Editing a minibinder against a UBA domain-containing protein

The target is a UBA domain-containing protein from Actinomycetota, possibly a single domain of it: MTTRTPIAPSRAERERDGVTSWRVERLLAAGYDAEAALVLALDRDVDLHRAISLLERGCPPDTALQILF

The starting binder is: SLTAREVLRLIYRIVRILKLLENPMKSAERYINLVYAAQDKLIGLIREAEDFTEEEREEAERYVRERSREFIEEGRRRERRERRRRRRRRRQ

This is the structural model for those sequences.
Amino acid sequence: MTTRTPIAPSRAERERDGVTSWRVERLLAAGYDAEAALVLALDRDVDLHRAISLLERGCPPDTALQILF
Amino acid sequence: SLTAREVLRLIYRIVRILKLLENPMKSAERYINLVYAAQDKLIGLIREAEDFTEEEREEAERYVRERSREFIEEGRRRERRERRRRRRRRRQ
């Protein structure tokens, strides 16, 4: 990288990224594809339980994404 | 669209997340698919950002592709080990 070198992540950043990685795993297990799971996991306003519940109830993943805005 | 600074921050964050997922994910195939999806998303963001210089854009794309290749190769090594273990147990 020719831009400014990233600083090693703080303790808070490491914890945040650990939670995000766990959210990715849960969303993949629920049936979201890889791109959807990543986008949903990164968005802190998305409630994980709600996202999973939509697919468990039979909501199509594309429709679930529209609802979770 | 995101600024170049915002895209770089996201690149580093996603690379950290992919590293964290390397071992605990149950399926090497799912991990590899996740890496490809992350690569595609990041390349798109790099290309859309307005305030990268051409040199910065090329370097960012190279970094993303190189890190993705490393993650994919590790996932494939893991997949080969898992297949060998299953074959030996079935023969025994």
């Amino acid at each position: 990288m020719t831009t400014r070198t990233p600083i090693a992540p703080s303790r808070a950043e490491r914890e945040r990224d650990g939670v995000t990685s766990w959210r990715v795993e849960r969303l993949l297990a629920a049936g979201y594809d890889a791109e959807a799971a990543l986008v949903l996991a990164l968005d802190r306003d998305v409630d994980l339980h709600r996202a999973i519940s939509l697919l468990e109830r039979g909501c199509p993943p594309d429709t679930a994404l529209q609802i979770l805005f | 669209s995101l600024t170049a600074r915002e895209v770089l921050r996201l690149i580093y964050r996603i690379v950290r997340i992919l590293k964290l997922l390397e071992n605990p994910m149950k399926s090497a195939e799912r991990y590899i698919n996740l890496v490809y999806a992350a690569q595609d998303k990041l390349i798109g963001l790099i290309r859309e950002a307005e305030d990268f210089t051409e040199e910065e854009r090329e370097e960012a794309e190279r970094y993303v592709r190189e890190r993705s290749r490393e993650f994919i190769e590790e996932g494939r090594r893991r997949e080969r080990r898992e297949r060998r273990r299953r074959r030996r147990r079935r023969r025994q």

All structures, gains and losses described here are computational estimates, not measurements.

The first trial combines p.Leu21His and p.Glu59Lys. Leu21, on binder helix 1, rests against target Ser21, Val24 and Glu25, while Glu59, on helix 3, touches target Met1 and hydrogen-bonds to Thr2. According to the prediction, the pair makes the binder far worse at holding the target. No reliable bound arrangement emerges. Burying a polar ring or reversing the charge could each be responsible.

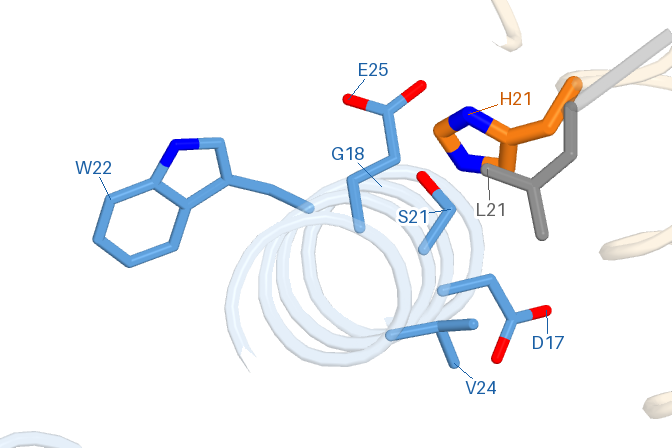
The p.Leu21His edit, overlaid on the earlier pose, with the old side chain gray, the new one orange and target residues including Ser21, Val24 and Glu25 blue. In every panel, a dashed line is a polar contact in that particular model; the text follows the consensus of the predictions, so the two can differ.

Next comes p.Glu56Met, at a helix 3 residue that only grazes target Thr2 and Thr3. Predicted binding is severely impaired. The binder cannot be placed with confidence, and so marginal a contact does not explain why.

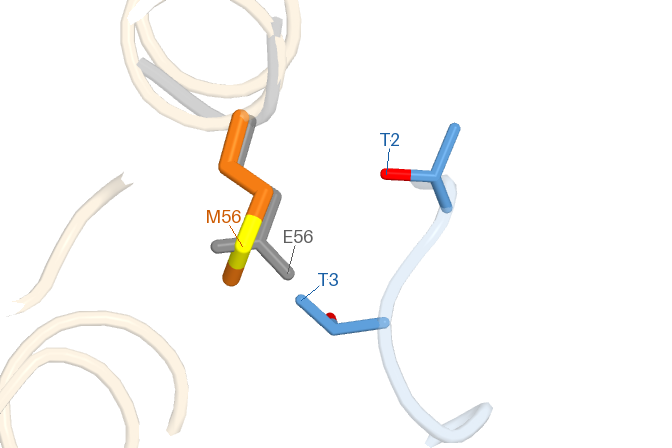
The p.Glu56Met edit, overlaid on the earlier pose, with target Thr2 and Thr3.

On helix 1, p.Leu10Glu replaces a leucine that brushes target Leu42. Evaluated computationally, the edit hurts binding. The glutamate still brushes Leu42, and binder Lys41 now leans on that residue too. A charge is probably unwelcome beside this hydrophobic side chain.

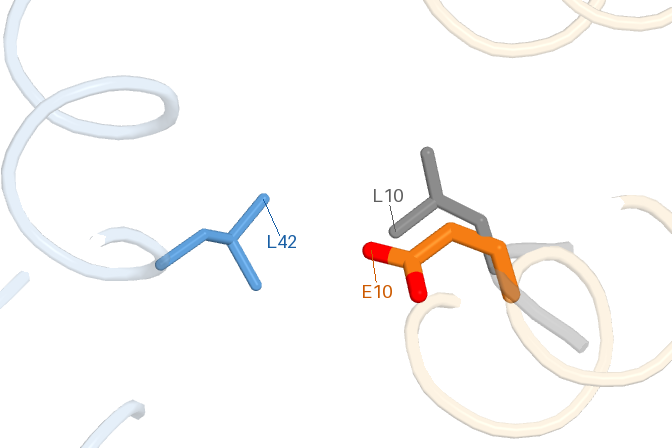
The p.Leu10Glu edit with target Leu42.

The edit p.Arg13Asp changes a helix 1 arginine that forms a salt bridge with target Asp17, hydrogen-bonds to Thr20, and lies against Leu42 and the like-charged target Arg16. The model estimates that it greatly diminishes binding. No convincing complex forms. Aspartate is presumably too short for those interactions, and would be repelled by Asp17.

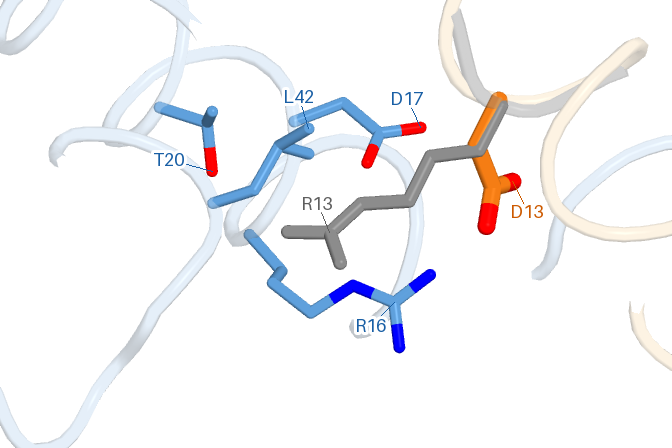
The p.Arg13Asp edit, overlaid on the earlier pose, with target Arg16, Asp17, Thr20 and Leu42.

The next trial pairs p.Lys41Gln with p.Glu59Arg. Lys41, on helix 2, just reaches target Glu35, and Glu59 holds target Met1 and Thr2. The prediction makes this variant much worse at holding the target. Its placement is uncertain. Losing either the positive charge near Glu35 or the carboxylate at the target's N-terminus might matter.

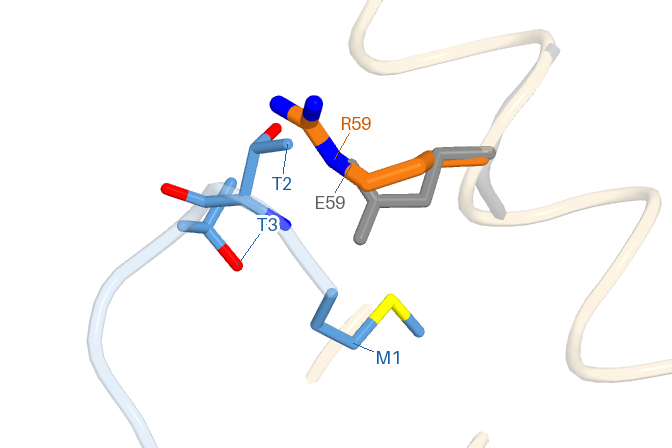
The p.Glu59Arg edit, overlaid on the earlier pose, with target Met1, Thr2 and Thr3.

Still on the starting design, p.Lys41Arg comes with p.Arg67Glu. Lys41 has its light touch on target Glu35, while Arg67, on helix 3, has no lasting partner on the target. Predicted binding is improved, and the variant becomes the incumbent with both edits. Arg41 lies against target Val39, whereas Glu67 remains unengaged. The added packing may help, but so may the change in overall charge.

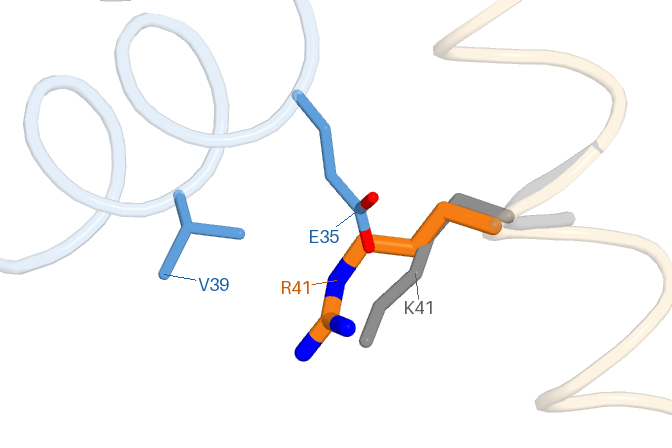
The p.Lys41Arg edit with target Glu35 and Val39.

Back on helix 1, p.Arg13Glu and p.Ile14Phe alter the arginine bonded to target Asp17 and Thr20 and its neighbour, which sits on target Leu42. In the calculation, the pair hurts binding badly. The binder finds no dependable position. As with aspartate, an acid at position 13 probably repels Asp17, although the bulky phenylalanine could contribute.

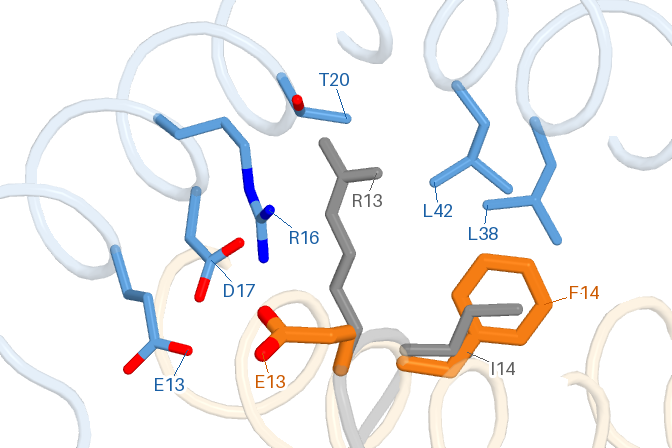
The p.Arg13Glu and p.Ile14Phe edits, overlaid on the earlier pose, with target residues including Asp17, Thr20 and Leu42.

Then p.Ile14Val and p.Arg41Ile change the residues lying against target Leu42 and Val39, respectively. The model estimates that they boost binding, and both enter the incumbent. Val14 only skims Leu42, while Ile41 settles against target Glu35 and Leu38. A branched hydrophobe plausibly suits Leu38 and the aliphatic part of Glu35, though the trial does not separate the two edits.

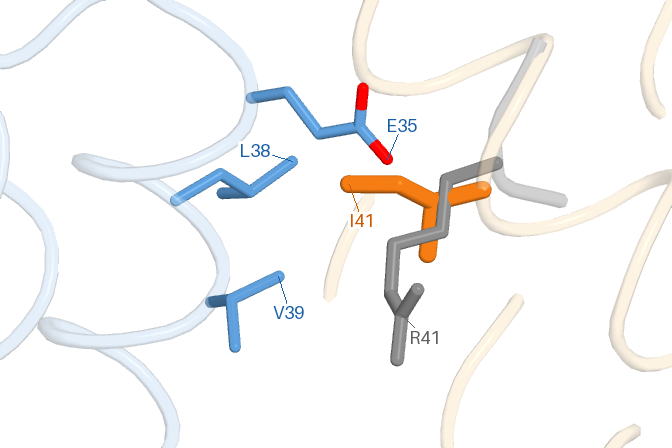
The p.Arg41Ile edit with target Glu35, Leu38 and Val39.

Next door on helix 2, p.Asp40Arg replaces a residue with no persistent target contact. According to the prediction, the binder becomes worse at holding the target. Yet Arg40 gains a salt bridge to target Glu35, binder Arg30 hydrogen-bonds to the backbone of target Leu28, and binder Ala60 meets target Met1. These contacts do not explain the loss, and they show that a new salt bridge need not mean a better design.

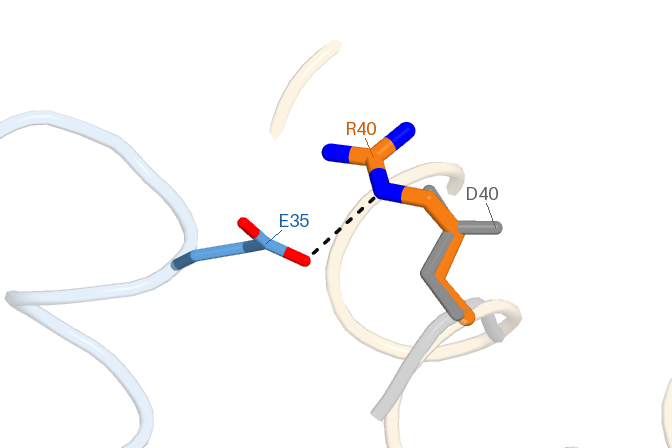
The p.Asp40Arg edit with target Glu35.

The edit p.Ala60Ser adds a hydroxyl to a helix 3 residue that does not steadily touch the target in the incumbent. Computed binding is strongly impaired. Ser60 makes no stable contact either, and binder Leu20 loses touch with target Ser21. Serine may weaken the helix or its packing within the binder, but the contacts hardly account for so large an effect.

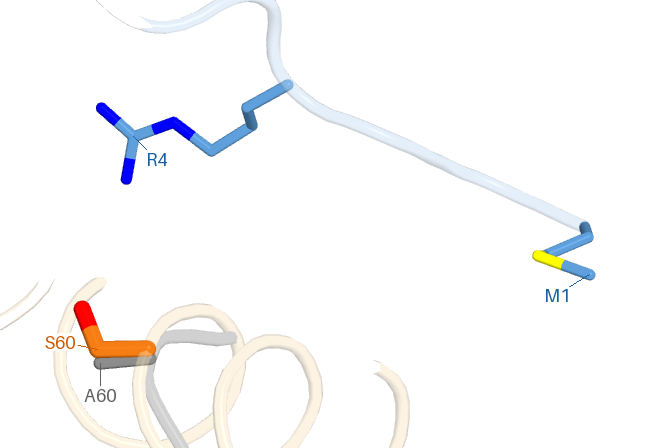
The p.Ala60Ser edit with target Met1 and Arg4.

The pair p.Leu21Glu and p.Leu34Arg changes leucines that converge on target Val24. Leu21 also covers target Ser21 and Glu25, and Leu34, from helix 2, covers target Ala34 and Leu38. As modelled, the edits hurt binding greatly. There is no trustworthy docked structure. Charges probably fit poorly in this largely nonpolar patch, and Glu21 would also face target Glu25.

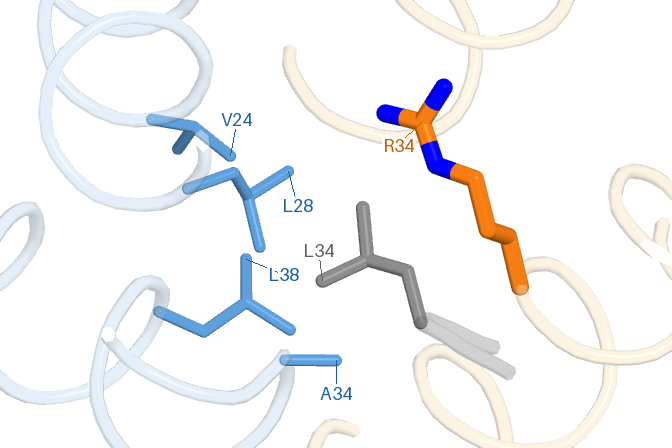
The p.Leu34Arg edit with target Val24, Leu28, Ala34 and Leu38.

Another trial joins p.Leu20Met to p.Glu59Arg. In the incumbent, Leu20 on helix 1 lies over target Asp17 and Ser21, and Glu59 touches target Met1 and hydrogen-bonds to its backbone. The model estimates sharply diminished binding. Met20 contacts target Asp17 and Gly18, and Arg59 lets go of the target, although binder Arg30 gains a hydrogen bond to the backbone of target Leu28. The lost hold on the N-terminus and the shifted packing are both plausible causes.

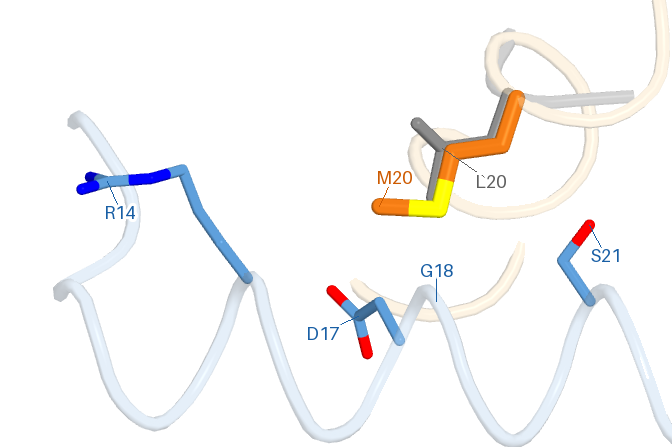
The p.Leu20Met edit with target Arg14, Asp17, Gly18 and Ser21.

With p.Leu20His and p.Glu59Arg, the same contacts to target Asp17, Ser21 and Met1 are in play. The binder is predicted to hold the target far less well. His20 makes only glancing contact with Asp17 and Ser21, and Arg59 is again disengaged. Every variant with a basic residue at position 59 fares badly, which casts suspicion on it, but each carries a second edit.

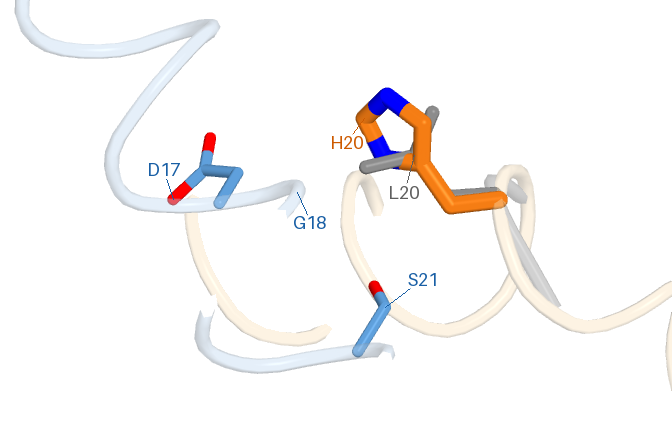
The p.Leu20His edit with target Asp17, Gly18 and Ser21.

Next are p.Tyr12Trp and p.Ile41Asn. Tyr12, on helix 1, lies against target Met1 and Pro6 and hydrogen-bonds to Thr3 and the backbone of Arg4, while Ile41 sits on target Glu35 and Leu38. Modelled binding is heavily impaired. Trp12 keeps only Pro6, and Asn41 scarcely reaches target Glu35 and Val39. Losing the tyrosine's hydrogen bonds, the isoleucine's nonpolar surface, or both is the likely cost.

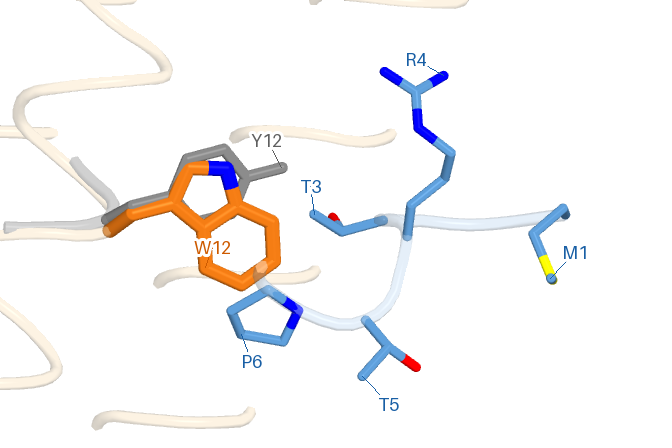
The p.Tyr12Trp edit with target residues including Met1, Thr3, Arg4 and Pro6.

The edits p.Arg13Ser and p.Leu20Arg fall on either side of target Asp17. Arg13 bonds to it and to target Thr20, and Leu20 covers it and target Ser21. By the computed evaluation, they hurt binding severely. Ser13 hydrogen-bonds to Asp17, and Arg20 stretches over target Asp17, Gly18 and Ser21 to bond with the backbone of Arg14. Binder Arg16 also settles against Asp17 and is no longer close to target Arg16. These gains apparently cannot replace Arg13's salt bridge and Thr20 bond, or leucine's compact fit.

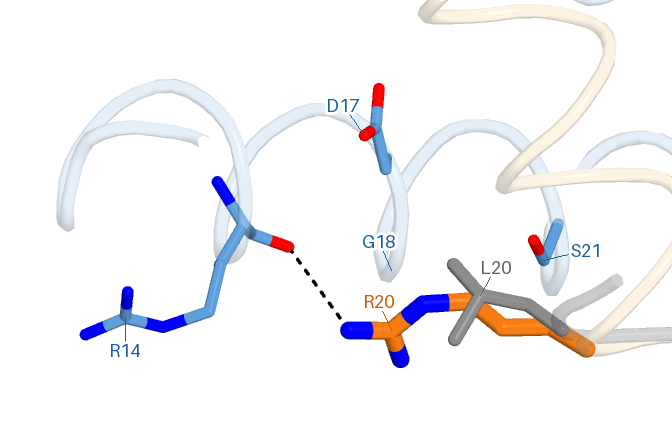
The p.Leu20Arg edit with target Arg14, Asp17, Gly18 and Ser21.

At the end of helix 1, p.Pro24Ser replaces a proline in faint contact with target Glu25. The model estimates that this boosts binding, and the edit joins the incumbent. Ser24 hydrogen-bonds to Glu25. Proline has no donor to offer, so that bond is the likely benefit, perhaps helped by a less constrained backbone.

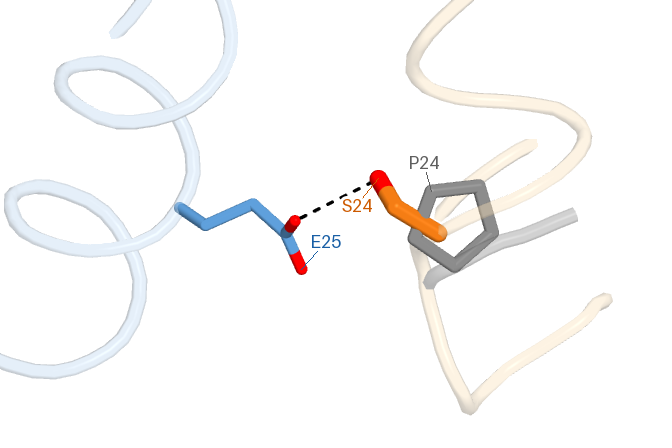
The p.Pro24Ser edit with target Glu25.

This incumbent is the best design overall, differing from the start by p.Ile14Val, p.Pro24Ser, p.Lys41Ile and p.Arg67Glu. It is predicted to bind far better than the starting design, with a confidently modelled interface.

Its sequence is: SLTAREVLRLIYRVVRILKLLENSMKSAERYINLVYAAQDILIGLIREAEDFTEEEREEAERYVREESREFIEEGRRRERRERRRRRRRRRQ

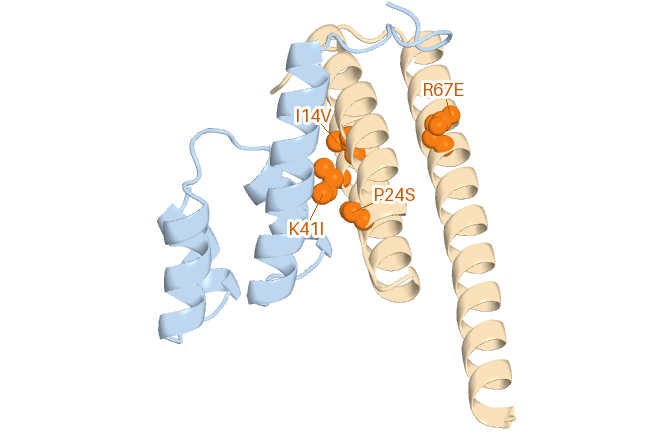
The whole final complex, with the target pale blue, the binder pale orange and the side chains that differ from the start as orange spheres.

The predictions favor a binder that meets this target's helices with nonpolar side chains and well-placed polar partners for Asp17 and Glu25. On binder helix 1, that means arginines at 13 and 16 to pair with target Asp17, and a small hydrogen-bond donor at 24 for target Glu25. Binder Ile17, Leu20, Leu21 and Met25 cover the surface between those acids, while aliphatic residues at 10 and 14 meet target Leu42. On helix 2, Leu34, Ala37 and Ile41 offer nonpolar surface to target Val24, Ala34, Glu35 and Leu38. Binder Tyr12 and Glu59 seem worth keeping, though neither is edited alone and their contacts with the target's N-terminal loop do not persist in the final model.

The predictions disfavor acids at binder positions 10 and 13, and also Arg40, Met56 and Ser60, so positions that make little contact are not automatically free to change. On the weaker evidence of paired edits, they also discourage replacing Leu20, putting polar or charged residues at 21 or 34, exchanging Ile41 for asparagine, and making position 59 basic.